Scientist: An arginine stands out on this target. It sits on a helix among greasy neighbours, a positive charge that a binder can pair with or lie flat against. The target is the ABM domain-containing protein from a Chloroflexota bacterium, and the binder is a nanobody, numbered straight along its chain.
Target sequence: MHARVTQFQVDSRDIDLDIAQGVFERLVVPEMRKQMGYEGSYLLRTQDGKGLLVALWESEDAAVSSEHNGFYAEQLGKLLPLLGRNPSERQSYDVTFADHPVPVA
Starting nanobody: QVQLQESGGGLVQAGGSLRLSCAVSGSLSSIEIMDWYRQAPGKQRELVASLDKDGGTKYADSVKGRFTITRDNAKNTVYLQMNSLKPEDTAVYYCHALKLDKASGGAVLPYWGQGTQVTVSS

Predicted structure:
């Protein structure tokens, strides 16, 4: 399992991060679910406008393919006016350990 | 360039009903989502109901089962039917649209109405 970690920081006074998150949830995530090897996402935020998107992929090849086929650029384009700038950093990680408690049904 | 105008707000007793309307004009192509938000005095604005272009709906837990979002494409109007109203529903209600703008390379742009007041008396 492979993680693509995207970091962004915006001035929360000038940008409505709740609207940007709504675009991600409603217009980006459905398209991510269509990408081969997509395994889920975590969106983390602080009160001072920092954000961290952890996108999980079945393999490094699946993650790299989604960047090189234009998919990532298309989804980022949806969010740029709401974020005001490009993400500050993107990095790749191998997921070497994960612990997920069994969901209560 | 999308214009949104809300109407149908007012004063209603608890347990009553109201229907809000949002008339949509301007460049209507590529509107992906129509929403209703609300903001009570001193509180953050919250999403109430959402309708996507394919007819999918989403509701805040606090209104689920009481509120219904619908669209009339012939009139370019989105409705919020609000039943079993509670004093906690008192707020300014805002129509909101998310439009995919091909001219800016596929950016998603938000548009807001000016709001309509809903007051629910106990």
């Amino acid at each position: 399992m492979h993680a693509r970690v995207t970091q962004f920081q915006v001035d929360s006074r000038d940008i409505d991060l709740d609207i940007a998150q709504g675009v991600f949830e409603r217009l980006v995530v459905p398209e991510m679910r269509k990408q081969m090897g997509y395994e889920g996402s975590y969106l983390l935020r602080t009160q001072d406008g920092k954000g961290l998107l952890v996108a999980l992929w079945e393999s490094e090849d699946a993650a790299v393919s989604s960047e090189h086929n234009g998919f990532y650029a298309e989804q980022l384009g949806k969010l740029l006016p709401l974020l005001g700038r490009n993400p500050s950093e993107r990095q790749s990680y191998d997921v070497t350990f994960a612990d997920h408690p069994v969901p209560v049904a | 360039q999308v214009q949104l105008q809300e109407s149908g707000g007012g004063l209603v007793q608890a347990g009553g009903s109201l229907r809000l309307s949002c008339a949509v004009s301007g460049s209507l192509s590529s509107i992906e989502i129509m929403d209703w938000y609300r903001q009570a005095p001193g509180k953050q604005r919250e999403l109430v109901a959402s309708l996507d272009k394919d007819g999918g709906t989403k509701y805040a837990d606090s209104v689920k089962g009481r509120f219904t979002i619908t669209r009339d494409n012939a009139k370019n109007t989105v409705y919020l039917q609000m039943n079993s109203l509670k004093p906690e529903d008192t707020a300014v209600y805002y129509c909101h649209a998310l439009k995919l703008d091909k001219a800016s390379g596929g950016a998603v742009l938000p548009y807001w109405g000016q709001g309509t007041q809903v007051t629910v008396s106990s």

Colleague: That arginine is the target's Arg26. In the starting model the nanobody's Asp35 forms a salt bridge with it, Ser50 hydrogen-bonds to it, and Ile33 packs against it and Leu27. The third loop, CDR3, covers Val23, Lys78, Pro81 and Leu82. One caution: structures and outcomes here are all computed, and no experiment stands behind them.

Scientist: Start in CDR3, with L98F/L109F. Leu98 packs on the target's Val23 and Leu109 on its Pro81. Statement: this pair would impair recognition of the target. True?

Colleague: True, recognition is predicted to be impaired, so the starting design remains the current lead. The model is too unsure to show what either Phe touches. Phe is bulkier than Leu, so crowding is a plausible cause, but the pair doesn't say at which position.

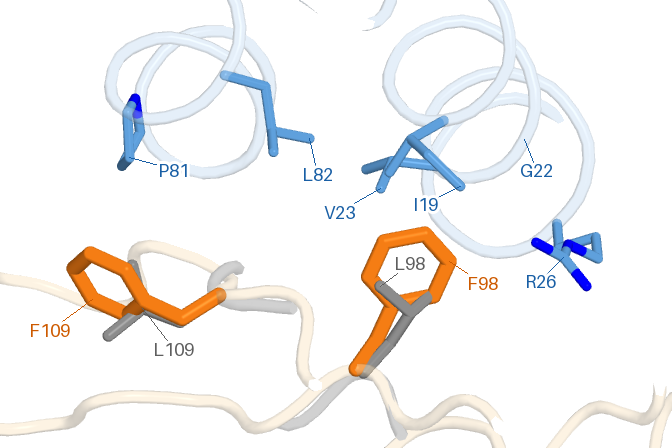
Close-up of L98F/L109F, old side chains gray and new ones orange, with the target's Ile19, Gly22, Val23, Arg26, Pro81 and Leu82 in blue. The close-ups each come from a single predicted structure, whose polar contacts are dashed; the text goes by what most predictions agree on, which may be fewer bonds.

Scientist: Next is G106L/L109F. Gly106, also in CDR3, only grazes the target's Gly77 and Lys78, while Leu109 rests on Pro81. I'm worried this might wreck binding. Should I be?

Colleague: Yes, binding is predicted to worsen, and the current lead stays. No reliable contacts can be read for either new residue. Replacing a glycine, which has no side chain, with Leu adds bulk close to the target, and that may be hard to fit. L109F could equally be to blame.

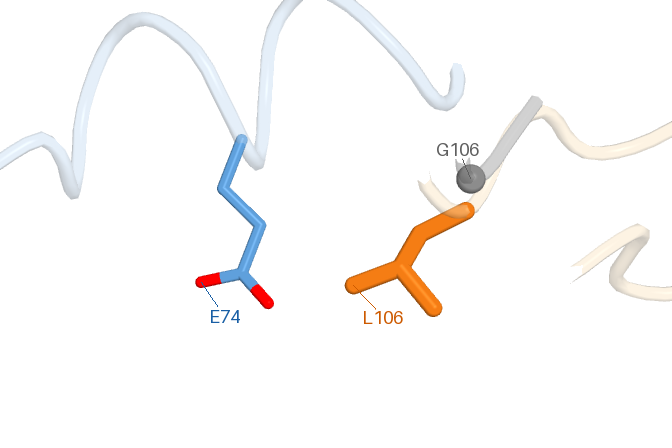
Close-up of G106L, with the target's Glu74 drawn.

Scientist: What does E32L/P110W do to binding? Glu32, in CDR1, packs on the target's Leu27, and Pro110, late in CDR3, packs on Leu82.

Colleague: It weakens binding, by prediction, and isn't kept. The new contacts can't be trusted here either. Trp is far larger than Pro and may not fit against Leu82, though this variant can't separate that from the loss of Glu32.

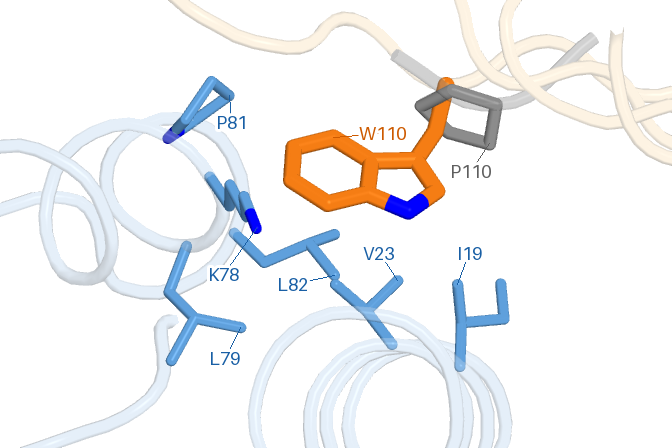
Close-up of P110W, with the target's Ile19, Val23, Lys78, Leu79, Pro81 and Leu82 drawn.

Scientist: Now two swaps at the start of CDR3, H96N/L100Q. His96 brushes the target's Ile19, and Leu100 brushes Lys78. Assess whether they damage binding to the target.

Colleague: They don't; binding is predicted to improve, and this variant becomes the current lead. The contacts don't explain why. Asn96 has no steady contact, Gln100 still only brushes Lys78, and Leu98 loses its packing on Val23. Perhaps polar side chains simply suit these lightly touching positions better, but the two swaps share the credit.

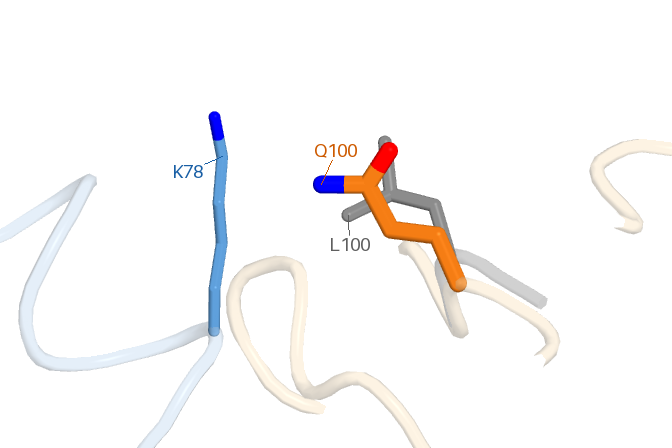
Close-up of L100Q, with the target's Lys78 drawn.

Scientist: Could you give me your verdict on E32K/L51Y: a help, a hindrance, or neither? Glu32 packs on Leu27, and Leu51, in CDR2, has no steady contact with the target.

Colleague: Neither, really. Predicted binding is about level, so the pair isn't carried forward. Lys32 still packs on Leu27 despite its opposite charge, probably through its long carbon chain. Tyr51 touches nothing steadily, just like the Leu before it.

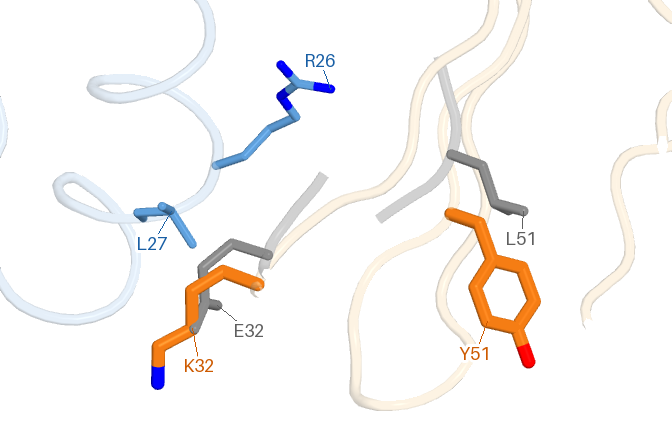
Close-up of E32K/L51Y, with the target's Arg26 and Leu27 drawn.

Scientist: Does the I33E/M34I variant show enhanced affinity over the current lead? Both residues are in CDR1. Ile33 packs on Arg26, and Met34 has no steady contact.

Colleague: No, predicted affinity is greatly diminished, and the current lead stands. The model gives no dependable contacts for either residue. Glu could in principle pair with Arg26, but it also puts a charge where a greasy side chain was packing, which is the likelier problem. M34I came along with it, so the blame isn't proven.

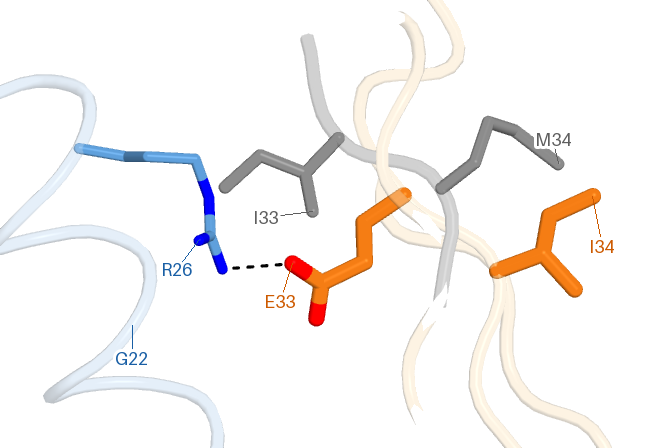
Close-up of I33E/M34I, with the target's Gly22 and Arg26 drawn.

Scientist: Over to CDR2 and D52E/K58Q. Asp52 makes no steady contact, but Lys58 forms a salt bridge with the target's Glu25. Statement: this variant would impair recognition. True?

Colleague: Not true; recognition is predicted to stay steady, and the current lead is unchanged. Glu52 still makes no steady contact, and Gln58, having no charge, loses the salt bridge and just grazes Arg26. Elsewhere the binder's Tyr37 now packs on Ile19 and its Arg45 pairs with Asp16, which may make up the difference.

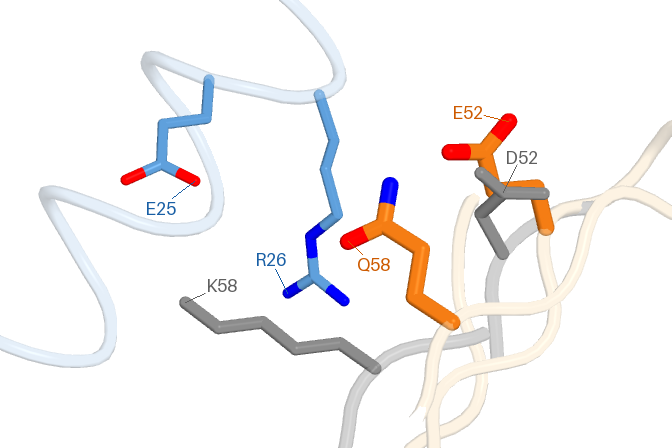
Close-up of K58Q/D52E, with the target's Glu25 and Arg26 drawn.

Scientist: L109M is a single swap, with Leu109 packing on Pro81. I'm worried it might wreck binding. Should I be?

Colleague: No, the prediction is that it leaves binding alone, so the current lead isn't replaced. Met109 packs on Pro81 as well. Both side chains are greasy and similar in size, which probably explains the tie.

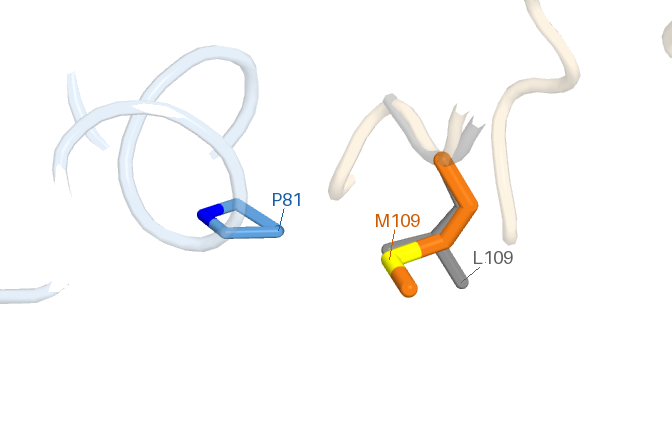
Close-up of L109M, with the target's Pro81 drawn.

Scientist: What does A107L do to binding? Ala107 is a small CDR3 residue that also packs on Pro81.

Colleague: It weakens binding badly in the prediction, and the current lead stays. Leu107's contacts can't be read with any confidence. This swap is alone, so the loss belongs to position 107. The likely reason is size: Leu is much larger than Ala, and there may be no room for it.

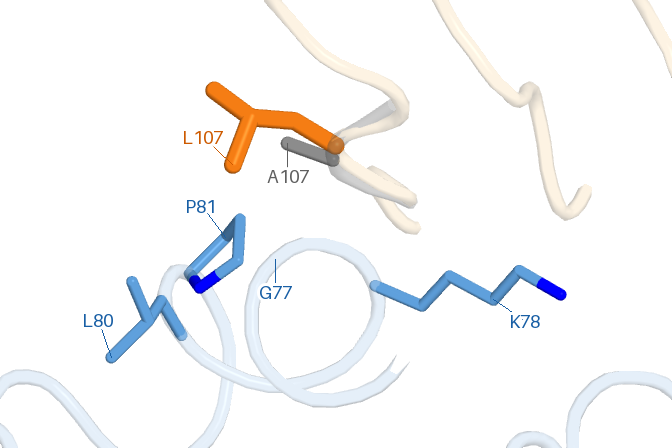
Close-up of A107L, with the target's Gly77, Lys78, Leu80 and Pro81 drawn.

Scientist: Assess whether K58S/L109V damages binding to the target. It puts both the Lys58 salt bridge with Glu25 and the Leu109 packing on Pro81 at stake.

Colleague: It doesn't; predicted binding is stable, though no better, so the variant is set aside. Neither Ser58 nor Val109 keeps a steady contact, as you might expect from two shorter side chains. It seems neither lost contact is essential to the prediction.

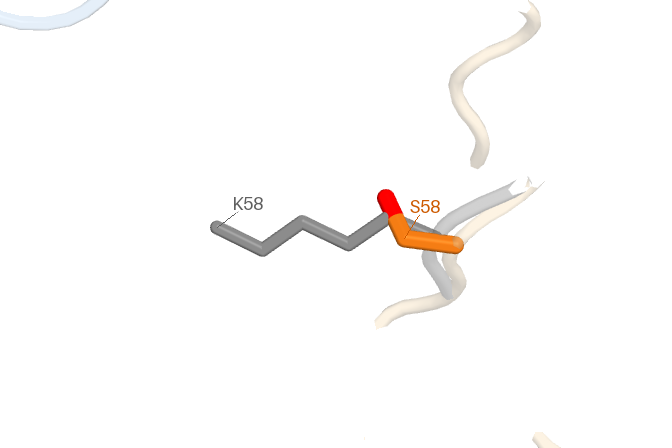
Close-up of K58S, the old binder laid onto the new model, with no target residue close enough to be drawn.

Scientist: Then T57V, a help, a hindrance, or neither? Thr57 is in CDR2 and has no steady contact with the target.

Colleague: Neither, by prediction, and the current lead carries on. Val57 has no steady contact either. The two side chains are similar in size, and trading a polar one for a greasy one probably matters little away from the target.

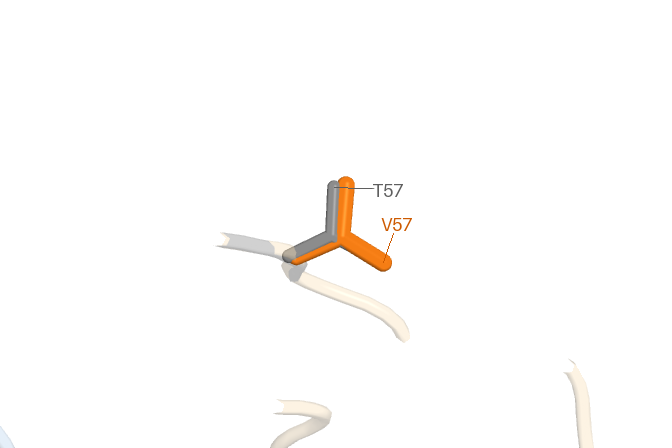
Close-up of T57V, the old binder laid onto the new model, with no target residue close enough to be drawn.

Scientist: Does E32D/L51R show enhanced affinity over the current lead? Glu32 packs on Leu27, and Leu51 still has no steady contact.

Colleague: No, predicted affinity is comparable, and the pair isn't adopted. Asp32 only skims Leu27, as its shorter side chain would suggest, and Arg51 finds no steady partner. Tyr37 gains packing on Ile19, which may offset the thinner contact.

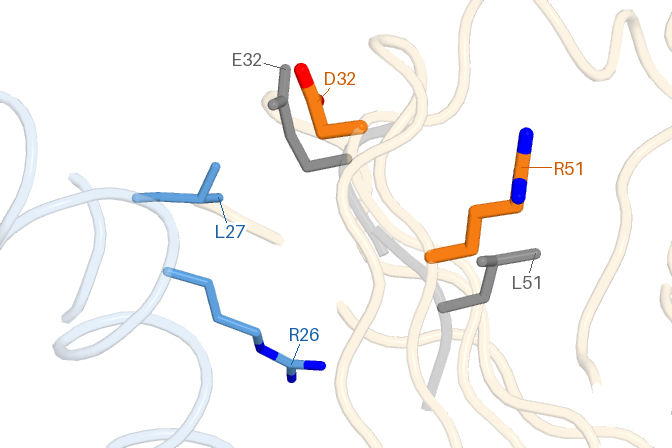
Close-up of E32D/L51R, with the target's Arg26 and Leu27 drawn.

Scientist: Back to Leu98, which packs on Ile19 in the current lead. Statement: L98I would impair recognition of the target. True?

Colleague: True, recognition is predicted to be impaired, and Leu98 stays. The model doesn't settle on contacts for Ile98. Ile is as greasy as Leu and the same size, so the difference probably lies in shape: Ile branches closer to the backbone.

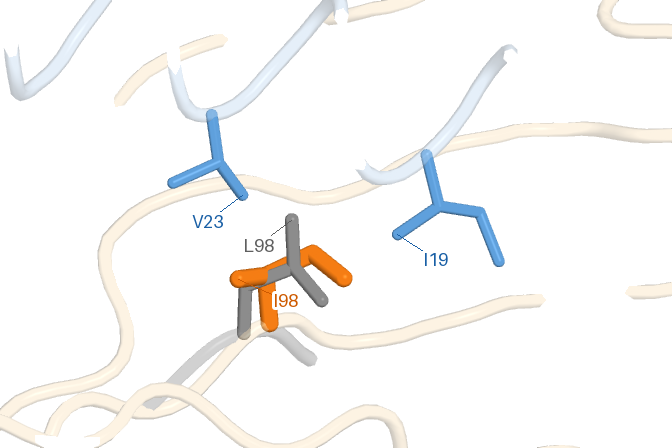
Close-up of L98I, with the target's Ile19 and Val23 drawn.

Scientist: L51S/G56S changes two CDR2 residues, neither with a steady target contact. I'm worried it might wreck binding. Should I be?

Colleague: No, predicted binding holds about level, and the current lead is kept. Ser51 now grazes Arg26, and the backbone at Ser56 hydrogen-bonds to Arg26. Those additions bring no predicted gain, a reminder that more contacts don't guarantee a better binder.

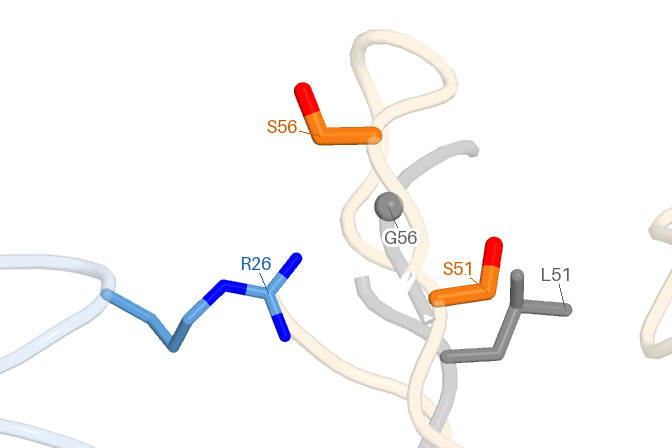
Close-up of G56S/L51S, with the target's Arg26 drawn.

Scientist: What does L98V do to binding, with Leu98 packing on Ile19?

Colleague: It weakens binding, according to the prediction, and is dropped. Val98 has no contacts clear enough to describe. Val is greasy too, but shorter than Leu and branched near the backbone, so it probably fills the space less well.

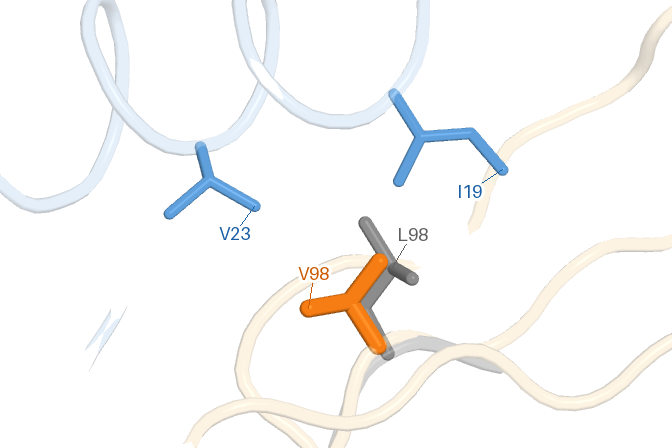
Close-up of L98V, with the target's Ile19 and Val23 drawn.

Scientist: Assess whether L98T/G106L damages binding. Leu98 packs on Ile19, and Gly106 just grazes Gly77 and Lys78.

Colleague: It does; predicted binding suffers heavily, and the current lead survives. Neither new residue has a dependable contact. Thr98 is smaller and more polar than Leu, a poor match for Ile19, while Leu106 adds bulk. Either could contribute, and the pair can't divide the blame.

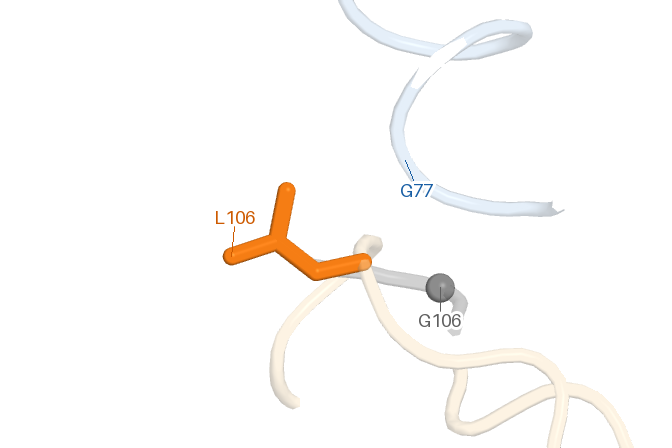
Close-up of G106L, with the target's Gly77 drawn.

Scientist: Your verdict on D52T/A107G: a help, a hindrance, or neither? Asp52 has no steady contact, and Ala107 packs on Pro81.

Colleague: A help, by prediction, and it becomes the current lead. Thr52 now packs on Arg26, while Gly107 lightly touches Gly77, Lys78 and Pro81. Val108 gives up its packing on Leu27. A smaller residue at 107 may ease the fit, but Thr52 could matter as much.

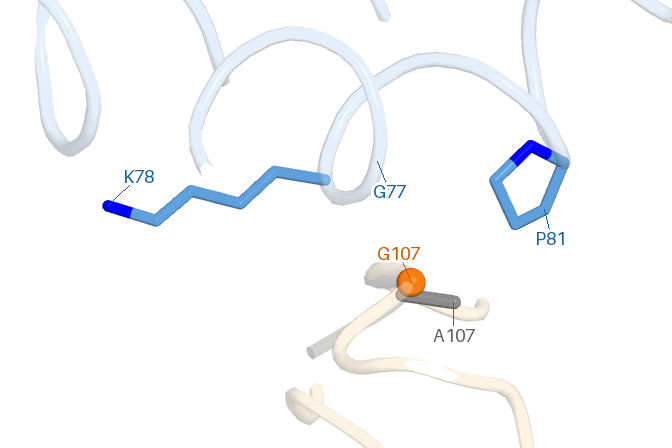
Close-up of A107G, with the target's Gly77, Lys78 and Pro81 drawn.

Scientist: Does S50G show enhanced affinity over the current lead? Ser50, in CDR2, grazes Arg26.

Colleague: Yes, enhanced, in the prediction, and S50G is carried forward. Gly50 grazes Arg26 just as Ser did, but Asp35 now forms a salt bridge with Arg26. Removing a side chain next to the arginine may leave it freer to pair with Asp35.

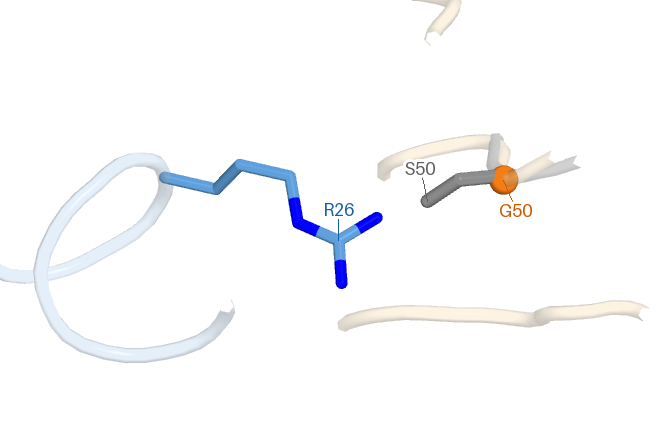
Close-up of S50G, with the target's Arg26 drawn.

Scientist: Then G50S/P110T, which restores Ser50 and changes Pro110, the residue on Leu82. Statement: it would impair recognition. True?

Colleague: True, recognition is predicted to be severely impaired, and the current lead holds. The contacts don't explain it: Ser50 hydrogen-bonds to Arg26, and Thr110 still packs on Leu82. Since Ser50 served in earlier leads, P110T may account for much of the drop, but the variant doesn't prove it.

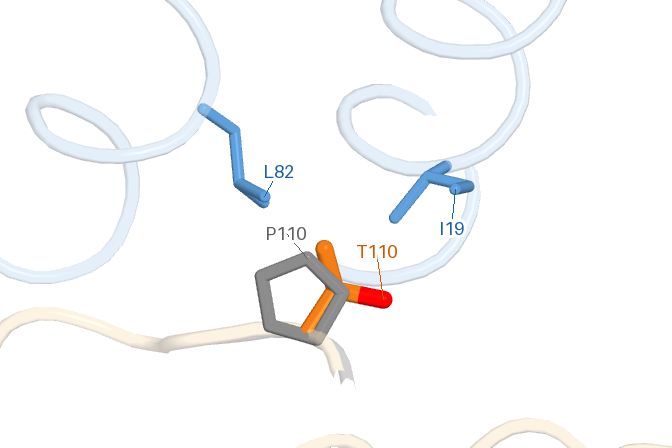
Close-up of P110T, with the target's Ile19 and Leu82 drawn.

Scientist: So which design is best overall?

Colleague: The S50G variant, which also carries H96N/L100Q and D52T/A107G. It is predicted to be far better than the start, with moderate confidence in its interface.
Final nanobody: QVQLQESGGGLVQAGGSLRLSCAVSGSLSSIEIMDWYRQAPGKQRELVAGLTKDGGTKYADSVKGRFTITRDNAKNTVYLQMNSLKPEDTAVYYCNALKQDKASGGGVLPYWGQGTQVTVSS

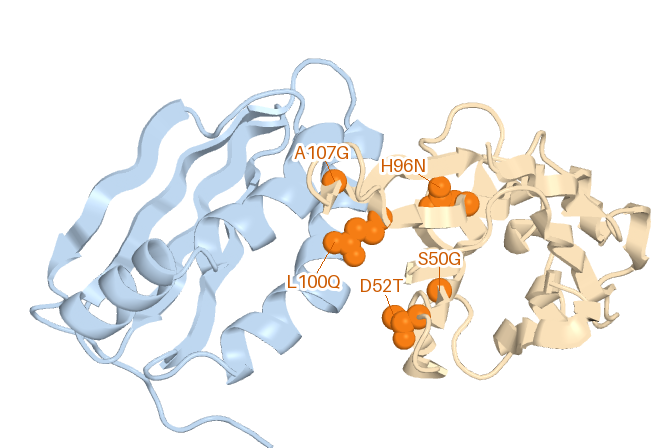
The whole final complex, target pale blue and binder pale orange, with the side chains that differ from the start as orange spheres.

Scientist: What does this target want from a binder?

Colleague: The predictions favor treating Arg26 as the anchor: Asp35 for charge pairing, Thr52 and a greasy Ile33 packing against it, and a bare glycine at 50. Glu at 33 looks risky, though it was only tried alongside M34I.

The other half is a snug, greasy CDR3. Position 98 wants Leu, facing Ile19; Ile and Val each do worse alone, and Phe and Thr fail in pairs. Position 107 should stay small, since Leu there is predicted to be very costly, and Gly is part of a winning pair. Gly106 and Pro110 are best left alone, although each has only been changed alongside something else. Val108 holds Lys78 through backbone hydrogen bonding and packs on Val23, but no swap tests it.

Other positions are more forgiving. Met works at 109, and Val is tolerated there alongside K58S. Position 32 takes Lys or Asp in level pairs, and the salt bridge from Lys58 to Glu25 seems dispensable. Above all, avoid adding bulk where CDR3 meets the helix around Gly77 to Pro81, and don't judge a swap by its contact count alone.